Client: My target is a copper amine oxidase-like N-terminal domain-containing protein from Streptosporangiaceae, possibly just one domain of it: MASGVYLPTMEDILDATGLALAWDAEDHQAALYNATRASAANYNGDTAYSSTNEIVGTGYDAGGELLATTAFTRPGSGLMKFSSAAVQWEGSTLSGVAHIDVYAAAVAGDPLMFGVTISPVNTSDGTLLVTPHSNGLVTFDLTP

The starting antibody Fv is: VH: EVQLVESGGGLVQPKGSLKLSCAASGFTFSHSNMNWVRQAPGKGLEWVARIELEDRGGVTYYADSVKDRFTISRDDSQSMLYLQMNNLKTEDTAMYYCVRNTFQYWGQGTSVTVSS VL: DIQMTQSPASLSASVGETVTITCRASGNIINKLAWFQQKQGKSPQLLVYNANNLLDGVPSRFSGSGSGTQYSLKINSLQPEDFGSYYCQHKYDLPYTFGGGTKLEIK

Structure prediction before any mutation:
Amino acid sequence: MASGVYLPTMEDILDATGLALAWDAEDHQAALYNATRASAANYNGDTAYSSTNEIVGTGYDAGGELLATTAFTRPGSGLMKFSSAAVQWEGSTLSGVAHIDVYAAAVAGDPLMFGVTISPVNTSDGTLLVTPHSNGLVTFDLTP
Amino acid sequence: EVQLVESGGGLVQPKGSLKLSCAASGFTFSHSNMNWVRQAPGKGLEWVARIELEDRGGVTYYADSVKDRFTISRDDSQSMLYLQMNNLKTEDTAMYYCVRNTFQYWGQGTSVTVSS
Amino acid sequence: DIQMTQSPASLSASVGETVTITCRASGNIINKLAWFQQKQGKSPQLLVYNANNLLDGVPSRFSGSGSGTQYSLKINSLQPEDFGSYYCQHKYDLPYTFGGGTKLEIK
Repeated sequence: MASGVYLPTMEDILDATGLALAWDAEDHQAALYNATRASAANYNGDTAYSSTNEIVGTGYDAGGELLATTAFTRPGSGLMKFSSAAVQWEGSTLSGVAHIDVYAAAVAGDPLMFGVTISPVNTSDGTLLVTPHSNGLVTFDLTP
Repeated sequence: EVQLVESGGGLVQPKGSLKLSCAASGFTFSHSNMNWVRQAPGKGLEWVARIELEDRGGVTYYADSVKDRFTISRDDSQSMLYLQMNNLKTEDTAMYYCVRNTFQYWGQGTSVTVSS
Repeated sequence: DIQMTQSPASLSASVGETVTITCRASGNIINKLAWFQQKQGKSPQLLVYNANNLLDGVPSRFSGSGSGTQYSLKINSLQPEDFGSYYCQHKYDLPYTFGGGTKLEIK
């Protein structure tokens, strides 16, 4: 099971084909998926949000939740860090949550930003809480 | 940039019918649940209807005040949301807004007046 | 259905004051509450979602708080551009009902 940054989106941001995506925008959403998505995620090839294998359950809407308090900062020499507030699904009954995609929901094409694979989690009229690490959700290390 | 543009409002007599449209752009329309919200002149906001993704069965929901008279629908190939309004009443007079799932993006609204 | 009781219905305040608008839900909505601002003649704009998450571009003088059935929007250091109507909305279950609104007038 693997986590990663989706390279097609990074390529389009960085090259002349032009994708205007601000990582620190608060329009991005986190969507939840089952283990089939966790195994199938292709960080070299997947381009866009998809509802395929997305979680269905009480307390969860397709497309997931907005990210809040997003930040894209320079925490140290040669490092870039993406972070957000914790994301949660309160009052939820969810089965087999194993993967999270973060995507730019307000950009044409709903480009995928990164994915996180986790050990499967269930909730039963409870809260699914996704807490970013103190080092953020994604760190880019550009040190020589 | 996300845009929602409503159209089809106008003046209609009681018991008449009207179909509202909402053209969506700047996002993948087929990946979003959609809502209609209305606001009577000088009054507050009232949620009217919701339609879910076709991949989730295209389920529709309605406020009690419009149930069995209004029908929400979508055409994902054209990125269009619709509201068919039948048997209109004077209390349906309002500005009607097309609203995306997270309620972050609203159209400018289209005005409906139901008057004798 | 969950009903939202919003208060006050109208409020007058001077520039620089701090005001608080409240919403009470008829049942526990577990922080699934949003706040909207609507200026005259315009569409509503989302300010806060999930009770306390401030949208990007919304001034930091706005803040949301609360839990359970009681929620508040606080506006510190009022500015002339803050006048208008404010609405709360729950998204706990359907129907997604709104509060009755608060008209904020600045003297």

Where does it sit?

Consultant: On a mostly looped surface, where acidic E26, D27, E54, D61, E65, E90 and D110 lie among nonpolar residues such as L66, A68 and A106. Numbering is sequential along each chain; antibody residues carry VH or VL, and the rest are the target's. Every structure and binding verdict here is computed, and none has been tested experimentally.

Client: What do VL Y49F and VL D56N together do to binding?

Consultant: They are predicted to strengthen it, and both enter the current lead. In CDR-L2, VL D56 puts a negative charge beside E26. Asparagine removes that clash and hydrogen-bonds to T70 and nearby backbone. Framework VL F49 gives up the tyrosine's bonds to the L67 and A68 backbone, but rests against L66 and A68. Charge relief is a plausible cause, though neither swap is tried alone.

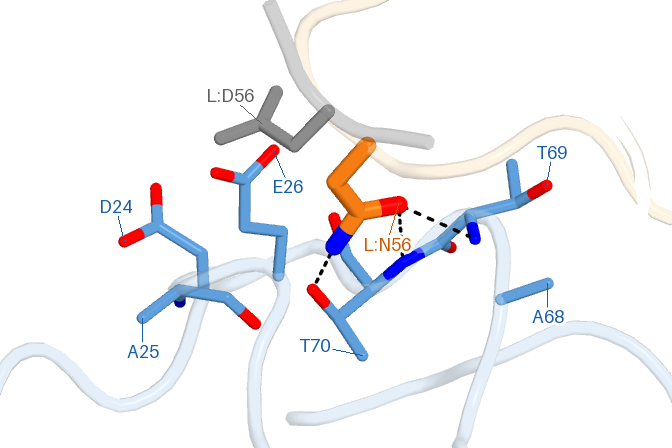
VL D56N near target E26, T69 and T70, with the old side chain gray, the new one orange and target residues blue. These views use one predicted model apiece and draw its polar contacts as dashes; only those that persist from model to model count as bonds in the text.

Client: Quick sanity check on VH N101R: gain, loss, or wash?

Consultant: A predicted gain, so it joins the current lead. The CDR-H3 asparagine only grazes D61 and A62. Arginine reaches further, forming a salt bridge with D61 and hydrogen bonds to Q29 and the backbone of A62, G63 and G64. VH N33 also picks up D61. A long, positive hydrogen-bond donor seems well suited to this acidic loop.

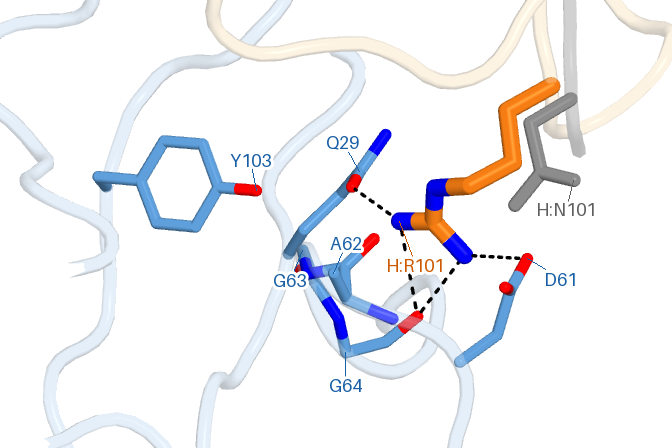
VH N101R with target Q29 and D61 through G64.

Client: Is the variant with VH H31Y and VH R101H worse at binding than the current lead?

Consultant: Yes, far worse in the prediction. Histidine at VH 101, shorter and mostly uncharged, loses the arginine's whole network. In CDR-H1, VH Y31 lies against Y49, S50 and S51 but drops the hydrogen bond to D110, which VH T28 now takes up. Losing the arginine probably matters, though both swaps may contribute.

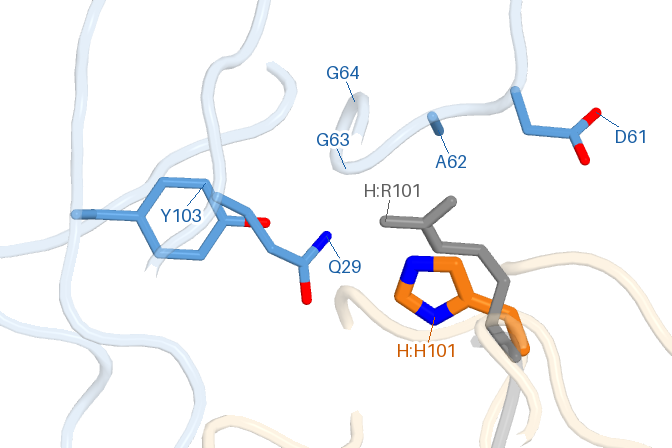
VH R101H with target Q29 and D61 through G64.

Client: Is binding gained or reduced with VL N53Y?

Consultant: Neither; it's modelled as about unchanged, so the current lead stays. The CDR-L2 asparagine touches A68, while tyrosine also covers A85 and A86 and bonds to the A86 backbone. The ring fits, but extra contact alone brings no clear benefit.

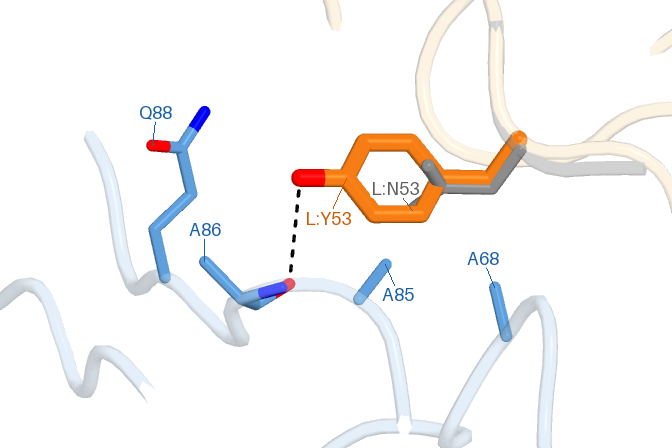
VL N53Y with target A68, A85, A86 and Q88.

Client: What do VH T28A, VH R101G and VH T102V do to binding?

Consultant: They weaken it, by prediction. VH A28 settles against G109 and D110, and VH V102 keeps L66 while adding Q29. But glycine at VH 101 has no side chain to offer the D61 loop, and VH N33 lets go of D61 too. The added packing apparently cannot replace those polar contacts.

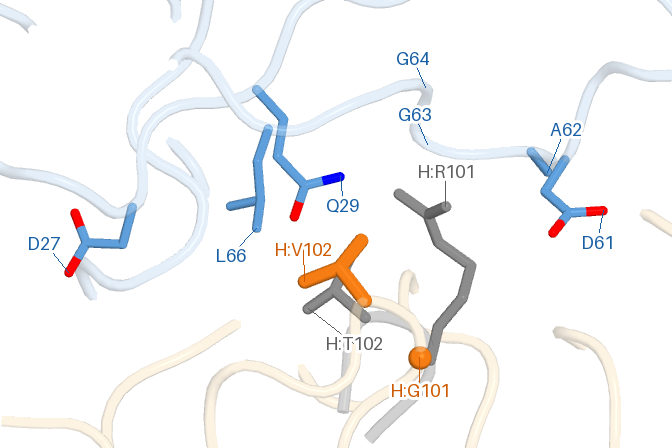
VH R101G and VH T102V with target Q29, D61 and L66.

Client: Gain, loss, or wash for VH T102F, VL F49Y and VL N56D?

Consultant: A large predicted loss. The VL swaps restore the starting residues, returning a negative charge to E26 and removing the bond to T70. VH F102 spreads from L66 onto Q29 and E65, while neighboring VH R101 loses Q29 and G63, and VH N33 loses D61. The ring may be displacing the arginine, compounding the charge clash.

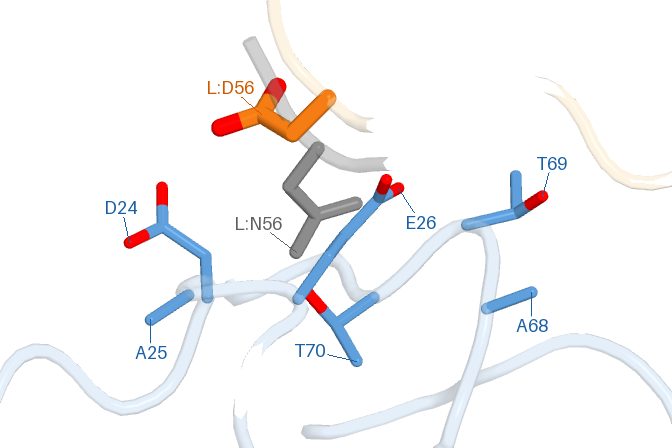
VL N56D with target E26, T69 and T70.

Client: Does the variant with VL K32Y and VL F49D bind worse?

Consultant: Yes, it's predicted to be far worse, with no reliable placement on the target, so the new contacts are unknown. In the current lead, VL K32 of CDR-L1 bonds to the E90 backbone and VL F49 covers L66 and A68. An aspartate on that nonpolar patch could be costly, as could losing a positive charge near E90.

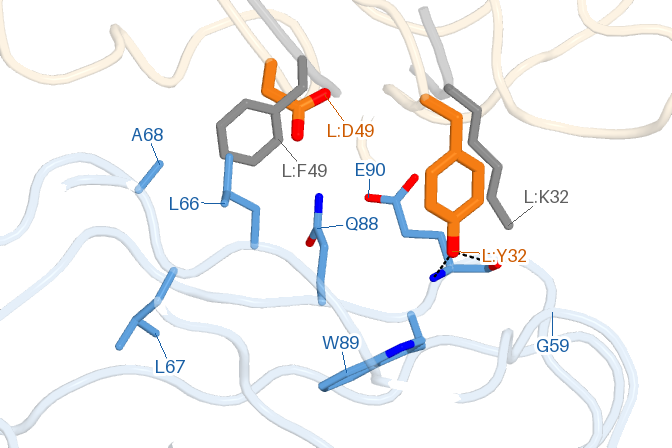
VL K32Y and VL F49D with target L66, A68 and E90.

Client: Is binding gained or reduced with VH T102Y and VL N56P?

Consultant: Sharply reduced, in the model. Proline touches E26 but cannot donate the asparagine's hydrogen bonds around T70. VH Y102 bonds to E65, and VH R101 gains the D61 backbone, yet the same VH R101 and VH N33 bonds disappear as with phenylalanine. That repetition suggests an aromatic at VH 102 crowds its neighbors.

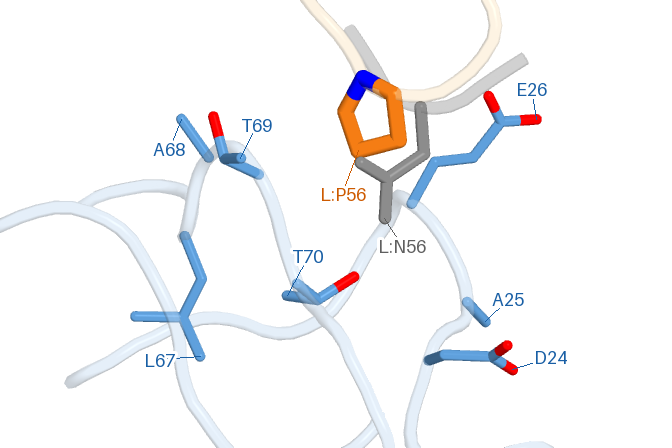
VL N56P with target E26, T69 and T70.

Client: What happens to binding with VH G26T, VH Y105F and VL I30W?

Consultant: Nothing notable; predicted binding holds steady and the swaps aren't kept. In CDR-H1, VH T26 loses the glycine's backbone bond to A108. VH F105 sits on A106 as the tyrosine does. In CDR-L1, VL W30 extends from E90 onto G91, and VL N31 moves onto E90. Small gains and losses may cancel.

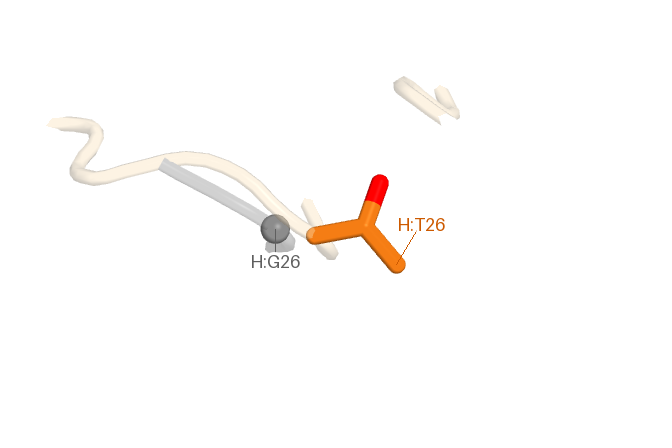
VH G26T, with no target residue near enough to draw.

Client: Quick check on VH T28R and VH R56S: gain, loss, or wash?

Consultant: A heavy computed loss, and the model finds no dependable pose. VH T28 only skims G109 and D110, whereas VH R56 in CDR-H2 forms a salt bridge with E54, bonds to the I55 backbone and leans on V56. Serine lacks that reach and charge, making it the likelier culprit, though this step can't separate them.

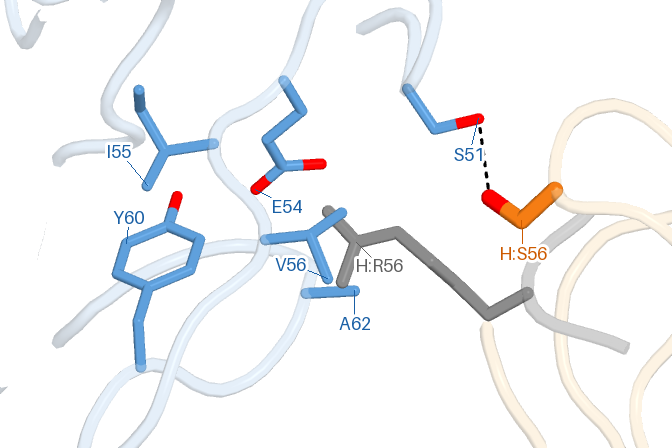
VH R56S with target E54, I55 and V56.

Client: Is the VL I30G variant a worse binder than the current lead?

Consultant: Yes, it's expected to be worse. Isoleucine presses against E90, which glycine hardly reaches. VL N31 moves in, but VL K32 loses its bond to the E90 backbone. Since tryptophan appears tolerated here, some bulk probably helps hold CDR-L1 in place.

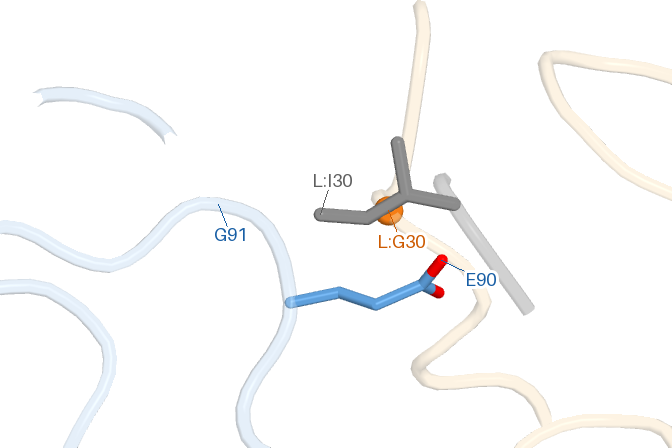
VL I30G with target E90 and G91.

Client: Is binding gained or reduced with VH Y105F, VL I30E and VL N31D?

Consultant: Reduced, the prediction says. VL E30 leaves E90 and lands near D125, while VL D31 lies against E90, so both new acids face negative charges. VL N56 also loses its T69 bond. VH F105 keeps A106, adds D27 and appears in an earlier neutral step, so repulsion is the likelier explanation.

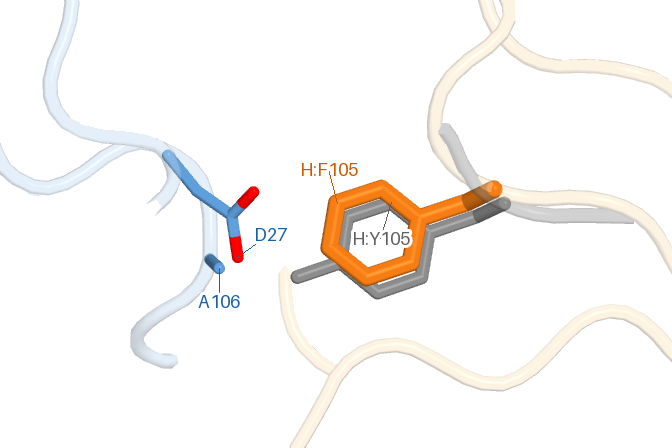
VH Y105F with target D27 and A106.

Client: What do VH G26D, VH F27V and VH R56N do to binding?

Consultant: They greatly weaken predicted binding, leaving no trustworthy pose. VH G26 normally bonds to the A108 backbone, and VH F27 makes little target contact, though it may support CDR-H1's shape. Asparagine at VH 56 cannot form the E54 salt bridge. Both replacements of that arginine accompany a collapse, which implicates it without isolating it.

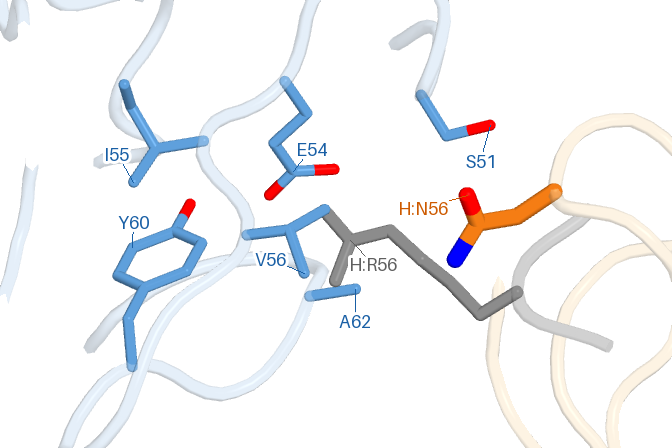
VH R56N with target E54, I55 and V56.

Client: And VH F27L, VL F49L and VL L55I: gain, loss, or wash?

Consultant: A modelled loss. VL L49 holds L66 but misses A68, VL I55 shifts from brushing L66 to touching E26, and VH L27 stays marginal. Elsewhere, VH G26 loses A108, VH T102 loses L66 and VL N50 loses E65. These conservative swaps seem to disturb the fit of both chains.

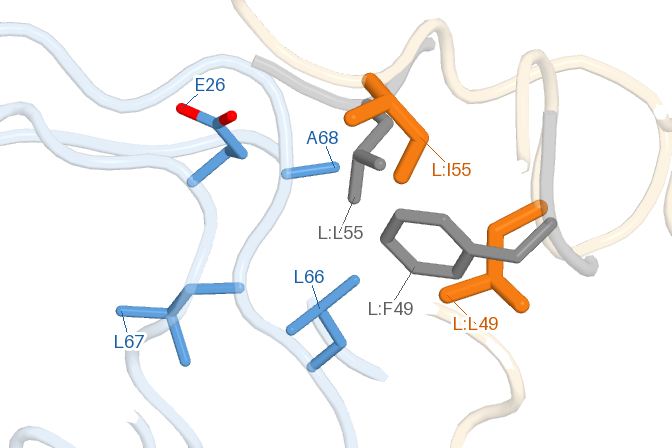
VL F49L and VL L55I with target E26, L66 and A68.

Client: Is the variant with VL N53R and VL N56Y worse at binding?

Consultant: No, it's predicted to be roughly equivalent, and the current lead stands. VL R53 keeps A68 and adds a bond to the A86 backbone. VL Y56 trades the hydrogen bonds around T70 for contact with A25. Either the swaps offset each other, or avoiding an acid at VL 56 matters more than those bonds.

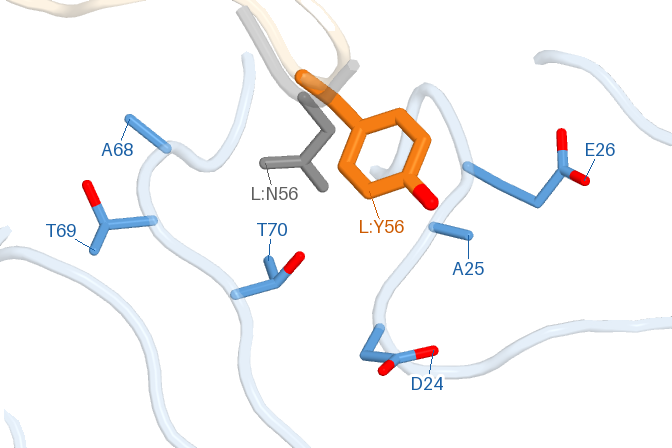
VL N56Y with target A25, E26 and T70.

Client: Is binding gained or reduced with VL K32H, VL N50Q and VL N53Y?

Consultant: Gained, by prediction, making this the current lead. VL H32 preserves the lysine's hold on E90. In CDR-L2, the longer VL Q50 exchanges a bond to E65 for one to the Q88 backbone. VL Y53 covers A68, A85 and A86 as before, but now also packs against and bonds to Q88. VL I30, VL N31 and VH T28 gain contacts too. Tyrosine alone is neutral, so the benefit seems to need one or both companions.

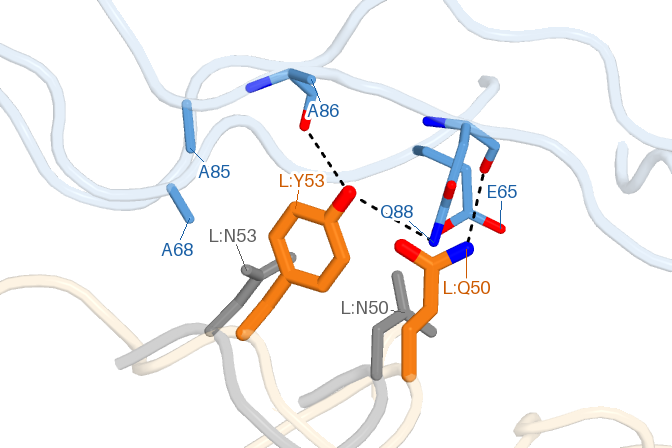
VL N53Y and VL N50Q with target E65, A68, A86 and Q88.

Client: Which design is best overall?

Consultant: That one, carrying VH N101R and VL K32H, Y49F, N50Q, N53Y and D56N. It is predicted to bind far better than the start, with moderate confidence in the interface.

Its sequence is: VH: EVQLVESGGGLVQPKGSLKLSCAASGFTFSHSNMNWVRQAPGKGLEWVARIELEDRGGVTYYADSVKDRFTISRDDSQSMLYLQMNNLKTEDTAMYYCVRRTFQYWGQGTSVTVSS VL: DIQMTQSPASLSASVGETVTITCRASGNIINHLAWFQQKQGKSPQLLVFQANYLLNGVPSRFSGSGSGTQYSLKINSLQPEDFGSYYCQHKYDLPYTFGGGTKLEIK

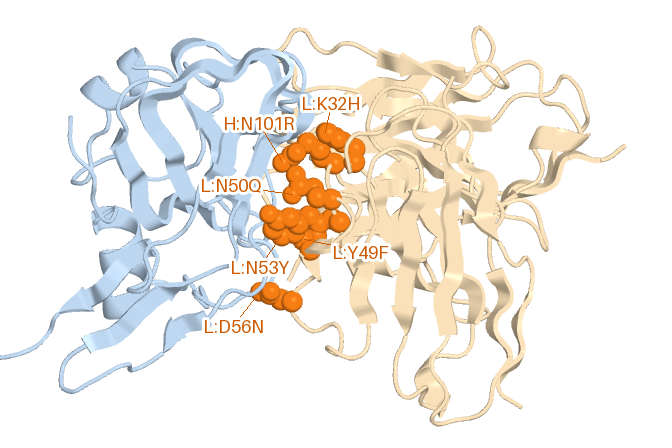
The whole final complex, with the target pale blue, the binder pale orange and side chains that differ from the start as orange spheres.

Client: So what does this target want from a binder?

Consultant: The predictions favor long, positive side chains at its acidic loops: VH R101 at D61, the best-isolated gain, and probably VH R56 at E54. Around L66 and A68 they favor phenylalanine at VL 49 and a compact residue at VH 102. Along Q88 and E90 they favor bulk at VL 30 and the hydrogen-bonding combination of VL H32, Q50 and Y53. Near E26, VL 56 does best uncharged, with asparagine able to reach T70.

They disfavor shortening either arginine, aromatics at VH 102, glycine at VL 30, and acids at VL 30, 31, 49 or 56, although most of those warnings come from combined swaps.